User: How does an antibody grip a surface that mixes exposed tyrosines with charged side chains of both signs? The target is a FAS1 domain of bovine transforming growth factor-beta-induced protein ig-h3.

Target sequence: SAKTLFELAADSDVSTAIDLFRQAGLSSHLSGNERLTLLAPMNSVFKDGTPPINARTKNLLLNHMIKDQLASKYLYHGQTLDTLGGRKLRVFVYRNSLCIENSCIAAHDKRGRYGTLFTMDRML

Starting antibody Fv: VH: QVQLQESGPGLVKPSQTLSLTCSFSGFSLSTNQNIFGWIRQPSGKGLEWLAHINPDDRKYYNPSLKSRLTISKDTSKNQVSLKITSVTAADTAVYFCARGGASGIFFESWGQGTLVTVSS VL: DIQMTQSTSSLSASVGDRVTITCRASQSIGDDLNWYQQKPGKAVKLLIYWASNLQSGVPSRFSGSGSGTDYTLTISSLQQEDFATYFCQQEYDRSLTFGQGTKLEIK

Co-folded model of the target and the binder:
């Protein structure tokens, strides 16, 4: 009944990011049963091209995957988030925006089966 | 593995303050980013949420009981506490503490509960 | 306050039956609806979160559906260990409320 992260992404202007995850061999995380949040850069982030697929890019993409299903109403300033890539990301709450590191959330709380999708205004 | 254990007085006289403590094993409050709450259940009745405390120390209380409730966190003792002032027989219940998910209030882990009886 | 109503307080069924337990909210709460199982002498157990997500370690015979105001918990093939009371709970606002509970009795 509920959509996978792949299915949520279909309506979210993040097709370039999804293609990167596929090319990097990370598709299983987008349809699996683990509780995850995908921080997917919007297509406009890649207007000047995409990074090459290598070990560095794969780890960068894993750092866009949070080890929990987030709800924006519970995020707080200074909170740290654990990624699949091993980095910890920090939440910044501003008057008119909610950002994870330097990347601000464009759309949040797209809830699916075991997954939540947030679209982002830049790569992390 | 995460375990929660409630501790309370068992018997409290009317008008006194009821103090409850929730102790944790399997994680540390100093590094934890979960929500913690208190829920009670009078005998043969349903569940009633009392209070919860967020990782950023914001506190929320059941409006019907708000003036009598105090929730607090003590990271050095790895405990969450609830106080209920001016108790009456209506406060007789099993009291549960519970831990919400890292990003939400859906309570993933509950203690076994502790019975508190208010009787003269 | 958002009131949560479980119109059936008690339900009897046989092992192997498909069982549906319902919950209604007094206003739209989207997907902010959770289901819990309570057995005497045991800790309360989260079954379903955000209306339809199965909690880790919960058997796949449990499922949840619904959005808006009307929600269901379904047990596709009832087992002996499913004898319990089931509660829904909203987390749409900060004043959390539970339904009154539905006691499932196995014949």

Advisor: All structures and binding changes here come from computation, not experiment. Numbering runs sequentially along each chain.

Initially, heavy-chain I35 and I105 rest against target Y74, and heavy-chain P55 and D56 against target Y76. Acids meet the basic residues: light-chain D32 forms salt bridges with target K73 and R111, and heavy-chain E108 with target R35. Each mutant builds on the current lead, beginning with this design.

User: Which way does binding move with S to A at heavy-chain position 103?

Advisor: Downward: predicted binding deteriorates. Alanine still touches target L70, but lacks the hydroxyl that hydrogen-bonds to the backbone of target Q69. That polar group may be useful here, and the serine stays.

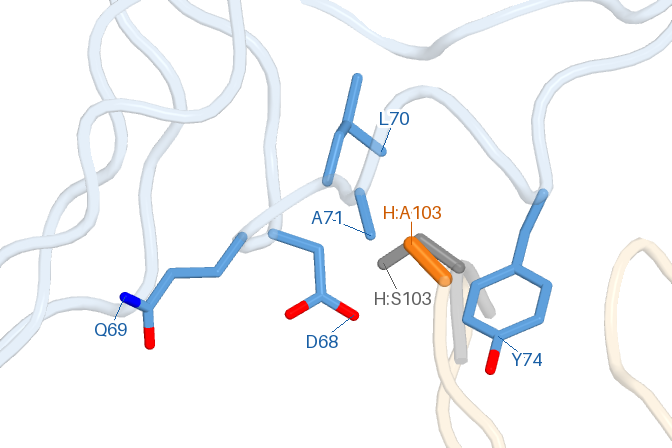
Heavy-chain S to A at position 103, with the old side chain gray, the new one orange, and target residues including Q69 and L70 blue. Throughout, dashed lines are the polar contacts of just the one model drawn; the discussion ignores those that don't recur across predictions.

User: How would you classify D to Y at light-chain position 32 with Q to R at light-chain position 55?

Advisor: Predicted binding is greatly decreased. Tyrosine touches target A71 and K73 and hydrogen-bonds to R111, but gives up the salt bridges. Arginine loses glutamine's hydrogen bond to target R35. Making the binder more positive near basic residues is a plausible cause, though neither edit is isolated.

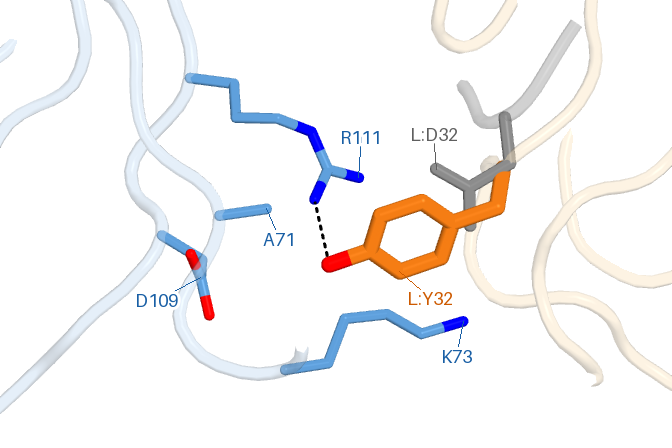
Light-chain D to Y at position 32, with target A71, K73 and R111.

User: Would D to N at heavy-chain position 56 hurt?

Advisor: No, the prediction shows no real effect. Either side chain lies against target Y76, suggesting that this contact does not need the charge. The current lead stands.

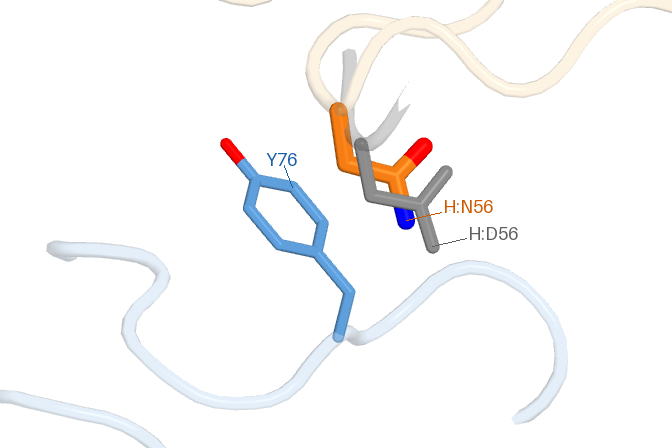
Heavy-chain D to N at position 56, with target Y76.

User: Would F to D at heavy-chain position 106 plus E to M at light-chain position 91 help or hurt?

Advisor: They are predicted to hurt badly. Beforehand, phenylalanine only grazes target R35, while glutamate hydrogen-bonds to target Y74 and, through its backbone, K73. The mutant cannot be placed reliably on the target, so its contacts offer no explanation.

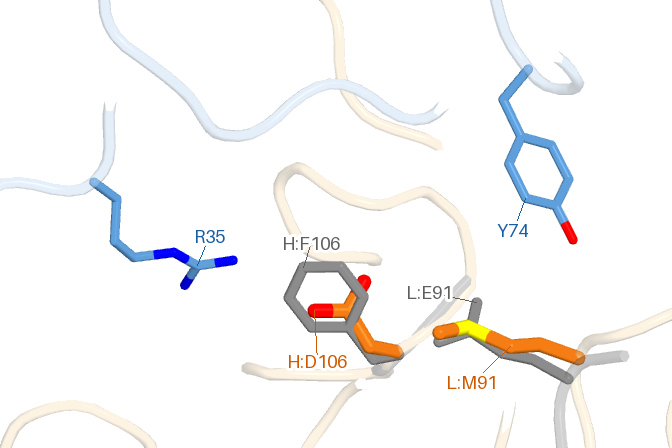
Light-chain E to M at position 91 and heavy-chain F to D at position 106, with target R35 and Y74.

User: What is your estimate for G to I at heavy-chain position 104 with Y to E at light-chain position 49?

Advisor: Expected binding is severely impaired, again without a trustworthy bound arrangement. Glycine originally skims target Y74, and tyrosine lies against target R35 while hydrogen-bonding to Q69. Either crowding from isoleucine or loss of the ring could be responsible.

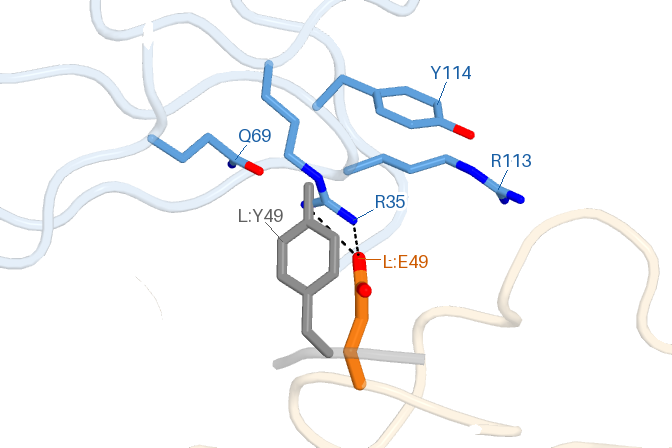
Light-chain Y to E at position 49, with target R35 and Q69.

User: In which direction do heavy-chain A to R at position 102 and S to F at position 103 shift binding?

Advisor: No clear shift is predicted. Alanine scarcely reaches target D68 and Q79, whereas arginine hydrogen-bonds to the target T80 backbone. Phenylalanine trades serine's hydrogen bond for broader packing, including target L70, L75 and L81. Gains and losses may cancel, and the pair is not kept.

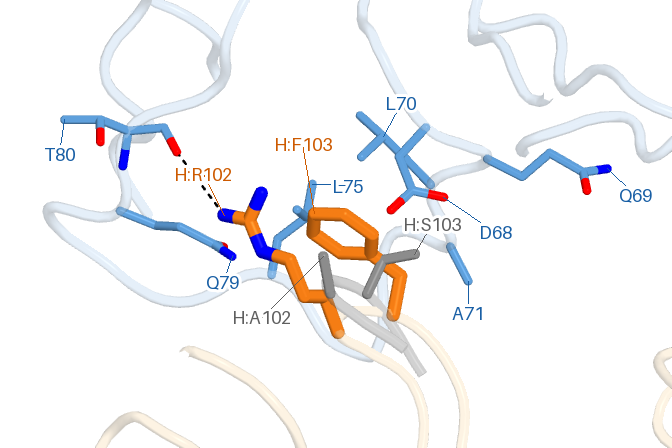
Heavy-chain A to R at position 102 and S to F at position 103, with target D68, L70 and T80.

User: What is the effect of P to W at heavy-chain position 55?

Advisor: Computed binding is sharply decreased. Tryptophan keeps contact with target Y76 and adds a hydrogen bond to it, but heavy-chain D56 loses that tyrosine and heavy-chain I35 loses target Y74. A bulky ring in place of rigid proline may displace its neighbours.

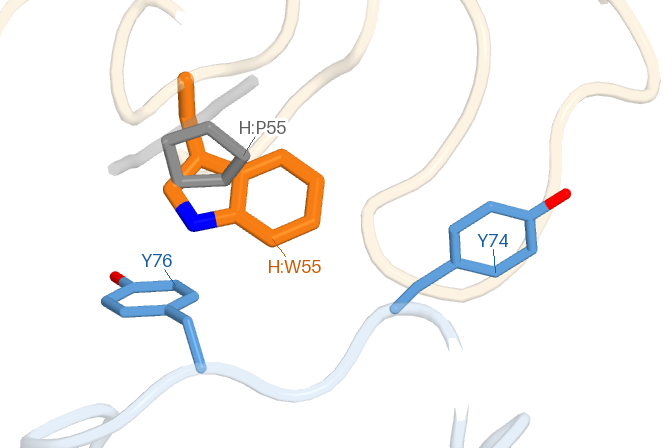
Heavy-chain P to W at position 55, with target Y74 and Y76.

User: Would N to A at light-chain position 53 weaken the grip?

Advisor: Yes, it is predicted to. Asparagine lightly brushes target Q69, G112, R113 and Y114, and alanine only R113. Such faint contacts explain little, though the amide could offer hydrogen bonds to that loop.

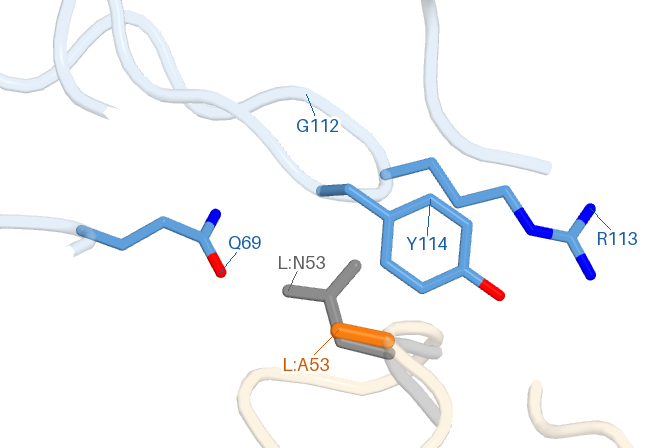
Light-chain N to A at position 53, with target Q69, G112, R113 and Y114.

User: Does A to R at heavy-chain position 102 help or hurt alone?

Advisor: It helps, according to the prediction, and this mutant becomes the current lead. Arginine turns a marginal contact with target D68 into packing and a salt bridge. Light-chain N53 also gains hydrogen bonds to the backbone of target G112 and R113. This suggests that phenylalanine offsets the benefit in the earlier pair.

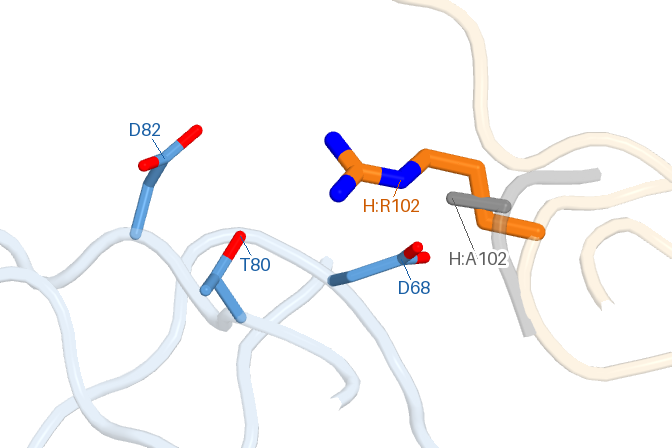
Heavy-chain A to R at position 102, with target D68, T80 and D82.

User: What do you expect from heavy-chain S to L at position 103 with G to F at position 104?

Advisor: Modelled binding is heavily impaired. Leucine meets target Q79 instead of serine's partner L70, while phenylalanine spreads over target Q69, L70, A71 and Y74. Light-chain W50 loses target A71, so the added bulk may disturb the existing fit.

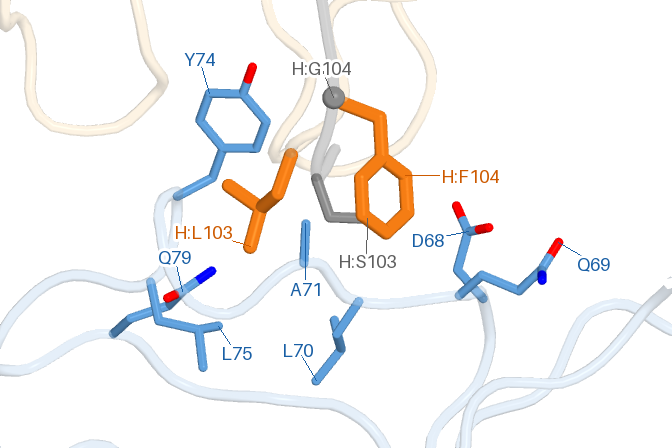
Heavy-chain S to L at position 103 and G to F at position 104, with target L70, A71, Y74 and Q79.

User: Which way does Q to Y at heavy-chain position 33 take binding?

Advisor: Downward, in the prediction. Glutamine hydrogen-bonds to target Q79 and the T80 backbone, while tyrosine bonds only to T80. Heavy-chain E108 also loses its salt bridge with target R35, hinting at a wider shift.

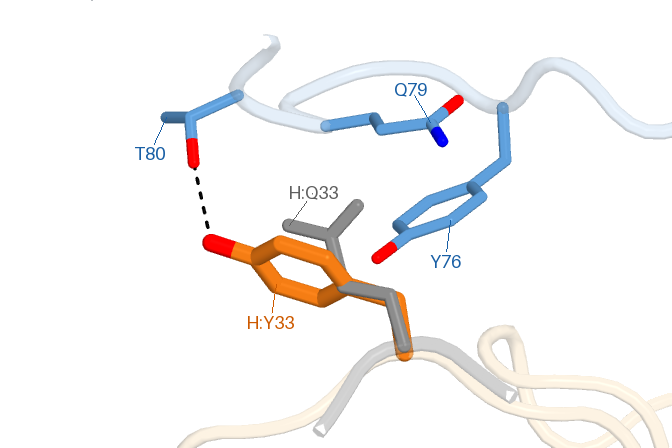
Heavy-chain Q to Y at position 33, with target Y76, Q79 and T80.

User: Is binding increased, decreased or unchanged by I to L at heavy-chain position 105?

Advisor: Predicted binding is slightly increased, so the edit joins heavy-chain R102 in the current lead. Both isomers sit against target Y74. Leucine's branching may suit the ring better, but the contacts show no clear reason.

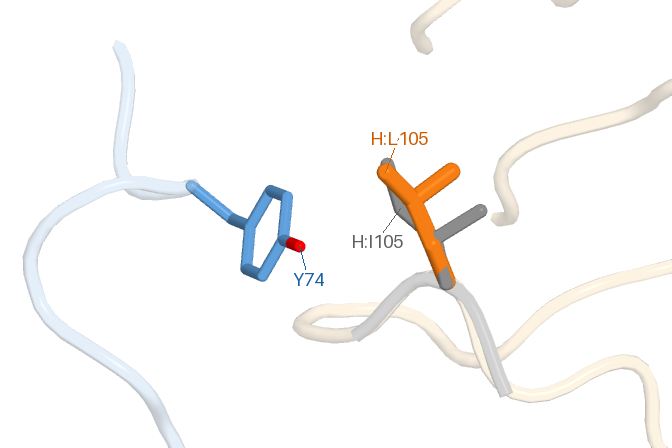
Heavy-chain I to L at position 105, with target Y74.

User: Would Y to E at light-chain position 92 do harm?

Advisor: No, little effect is expected, and the edit is not adopted. This position hydrogen-bonds to target K73 through its backbone, which either residue can supply. The new acid forms no salt bridge.

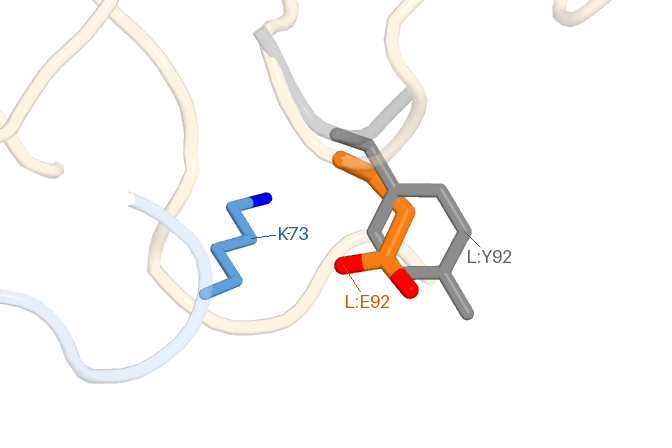
Light-chain Y to E at position 92, with target K73.

User: Does W to Y at light-chain position 50 help or hurt?

Advisor: Neither, really, as modelled. The smaller ring keeps target Q69 and R111 but loses A71. Light-chain D31 gains a salt bridge with target R111 as light-chain D32 loses its bridge to target K73, possibly an even trade. Tryptophan stays.

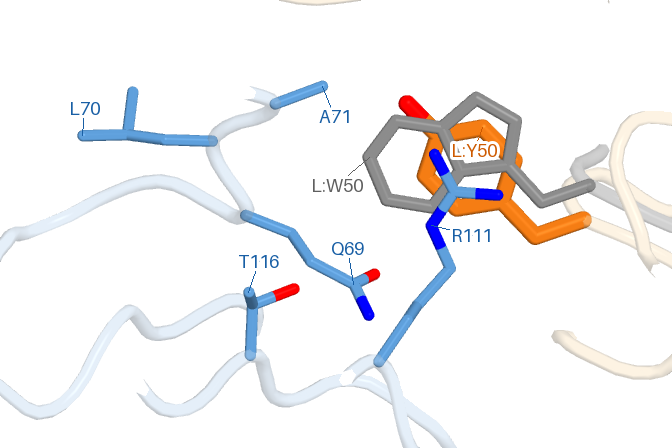
Light-chain W to Y at position 50, with target Q69, A71 and R111.

User: Would heavy-chain I to P at position 35 with R to I at position 102 improve, impair or maintain binding?

Advisor: They are predicted to improve it, and both enter the current lead. Proline gives up the contact with target Y74. Arginine, which by now engages target D82 and the T80 backbone, yields to an isoleucine resting against target D68. Those changes do not readily explain a gain. Loop shape may matter, but neither edit can be credited alone.

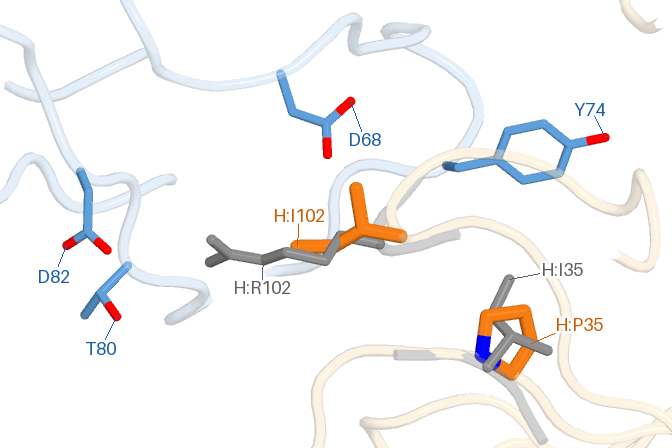
Heavy-chain I to P at position 35 and R to I at position 102, with target D68, Y74, T80 and D82.

User: Where does S to L at light-chain position 52 move binding?

Advisor: In neither direction, by the prediction. A hydrogen bond to the backbone of target S1 gives way to packing against target S1 and A2, apparently a comparable contact. The serine remains.

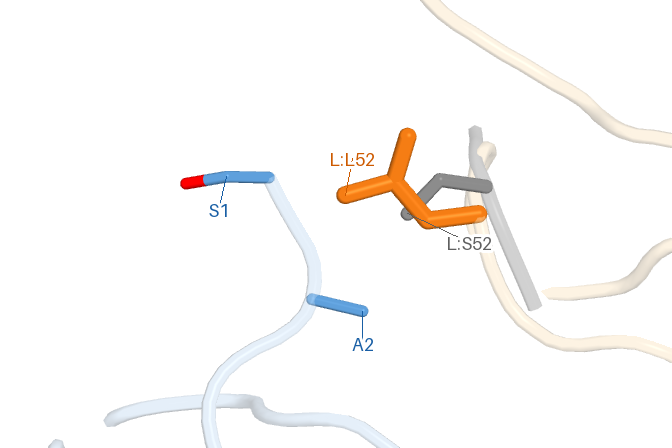
Light-chain S to L at position 52, with target S1 and A2.

User: Which design is best overall?

Advisor: It carries three heavy-chain edits: I to P at position 35, A to I at position 102 and I to L at position 105. Its predicted binding is far better than the starting design's, with a confidently modelled interface.

Final design: VH: QVQLQESGPGLVKPSQTLSLTCSFSGFSLSTNQNPFGWIRQPSGKGLEWLAHINPDDRKYYNPSLKSRLTISKDTSKNQVSLKITSVTAADTAVYFCARGGISGLFFESWGQGTLVTVSS VL: DIQMTQSTSSLSASVGDRVTITCRASQSIGDDLNWYQQKPGKAVKLLIYWASNLQSGVPSRFSGSGSGTDYTLTISSLQQEDFATYFCQQEYDRSLTFGQGTKLEIK

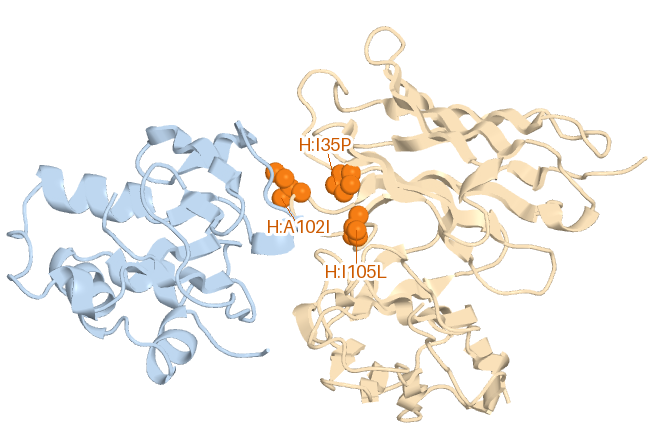
The whole final complex, with the target pale blue, the binder pale orange and side chains that differ from the start as orange spheres.

User: What does this target want from a binder?

Advisor: The predictions favor acids facing its basic residues: light-chain D32 for target K73 and R111, and heavy-chain E108 for target R35. Its tyrosines suit moderately sized nonpolar partners, heavy-chain L105 at Y74 and heavy-chain P55 at Y76, with light-chain E91 hydrogen-bonding to target Y74. Aromatics at light-chain positions 49 and 50 cover target R35, Q69 and R111, while small polar heavy-chain S103 and light-chain N53 reach the target's backbone. Near target D68, heavy-chain position 102 favors arginine over alanine, and isoleucine does better still when paired with heavy-chain P35.

The predictions disfavor trimming those small polar residues to alanine, or adding bulk at heavy-chain position 33, at 55, or at 103 and 104 together. Removing the light-chain acids at 32 and 91 or the ring at 49 also looks risky, although that evidence comes only from paired edits.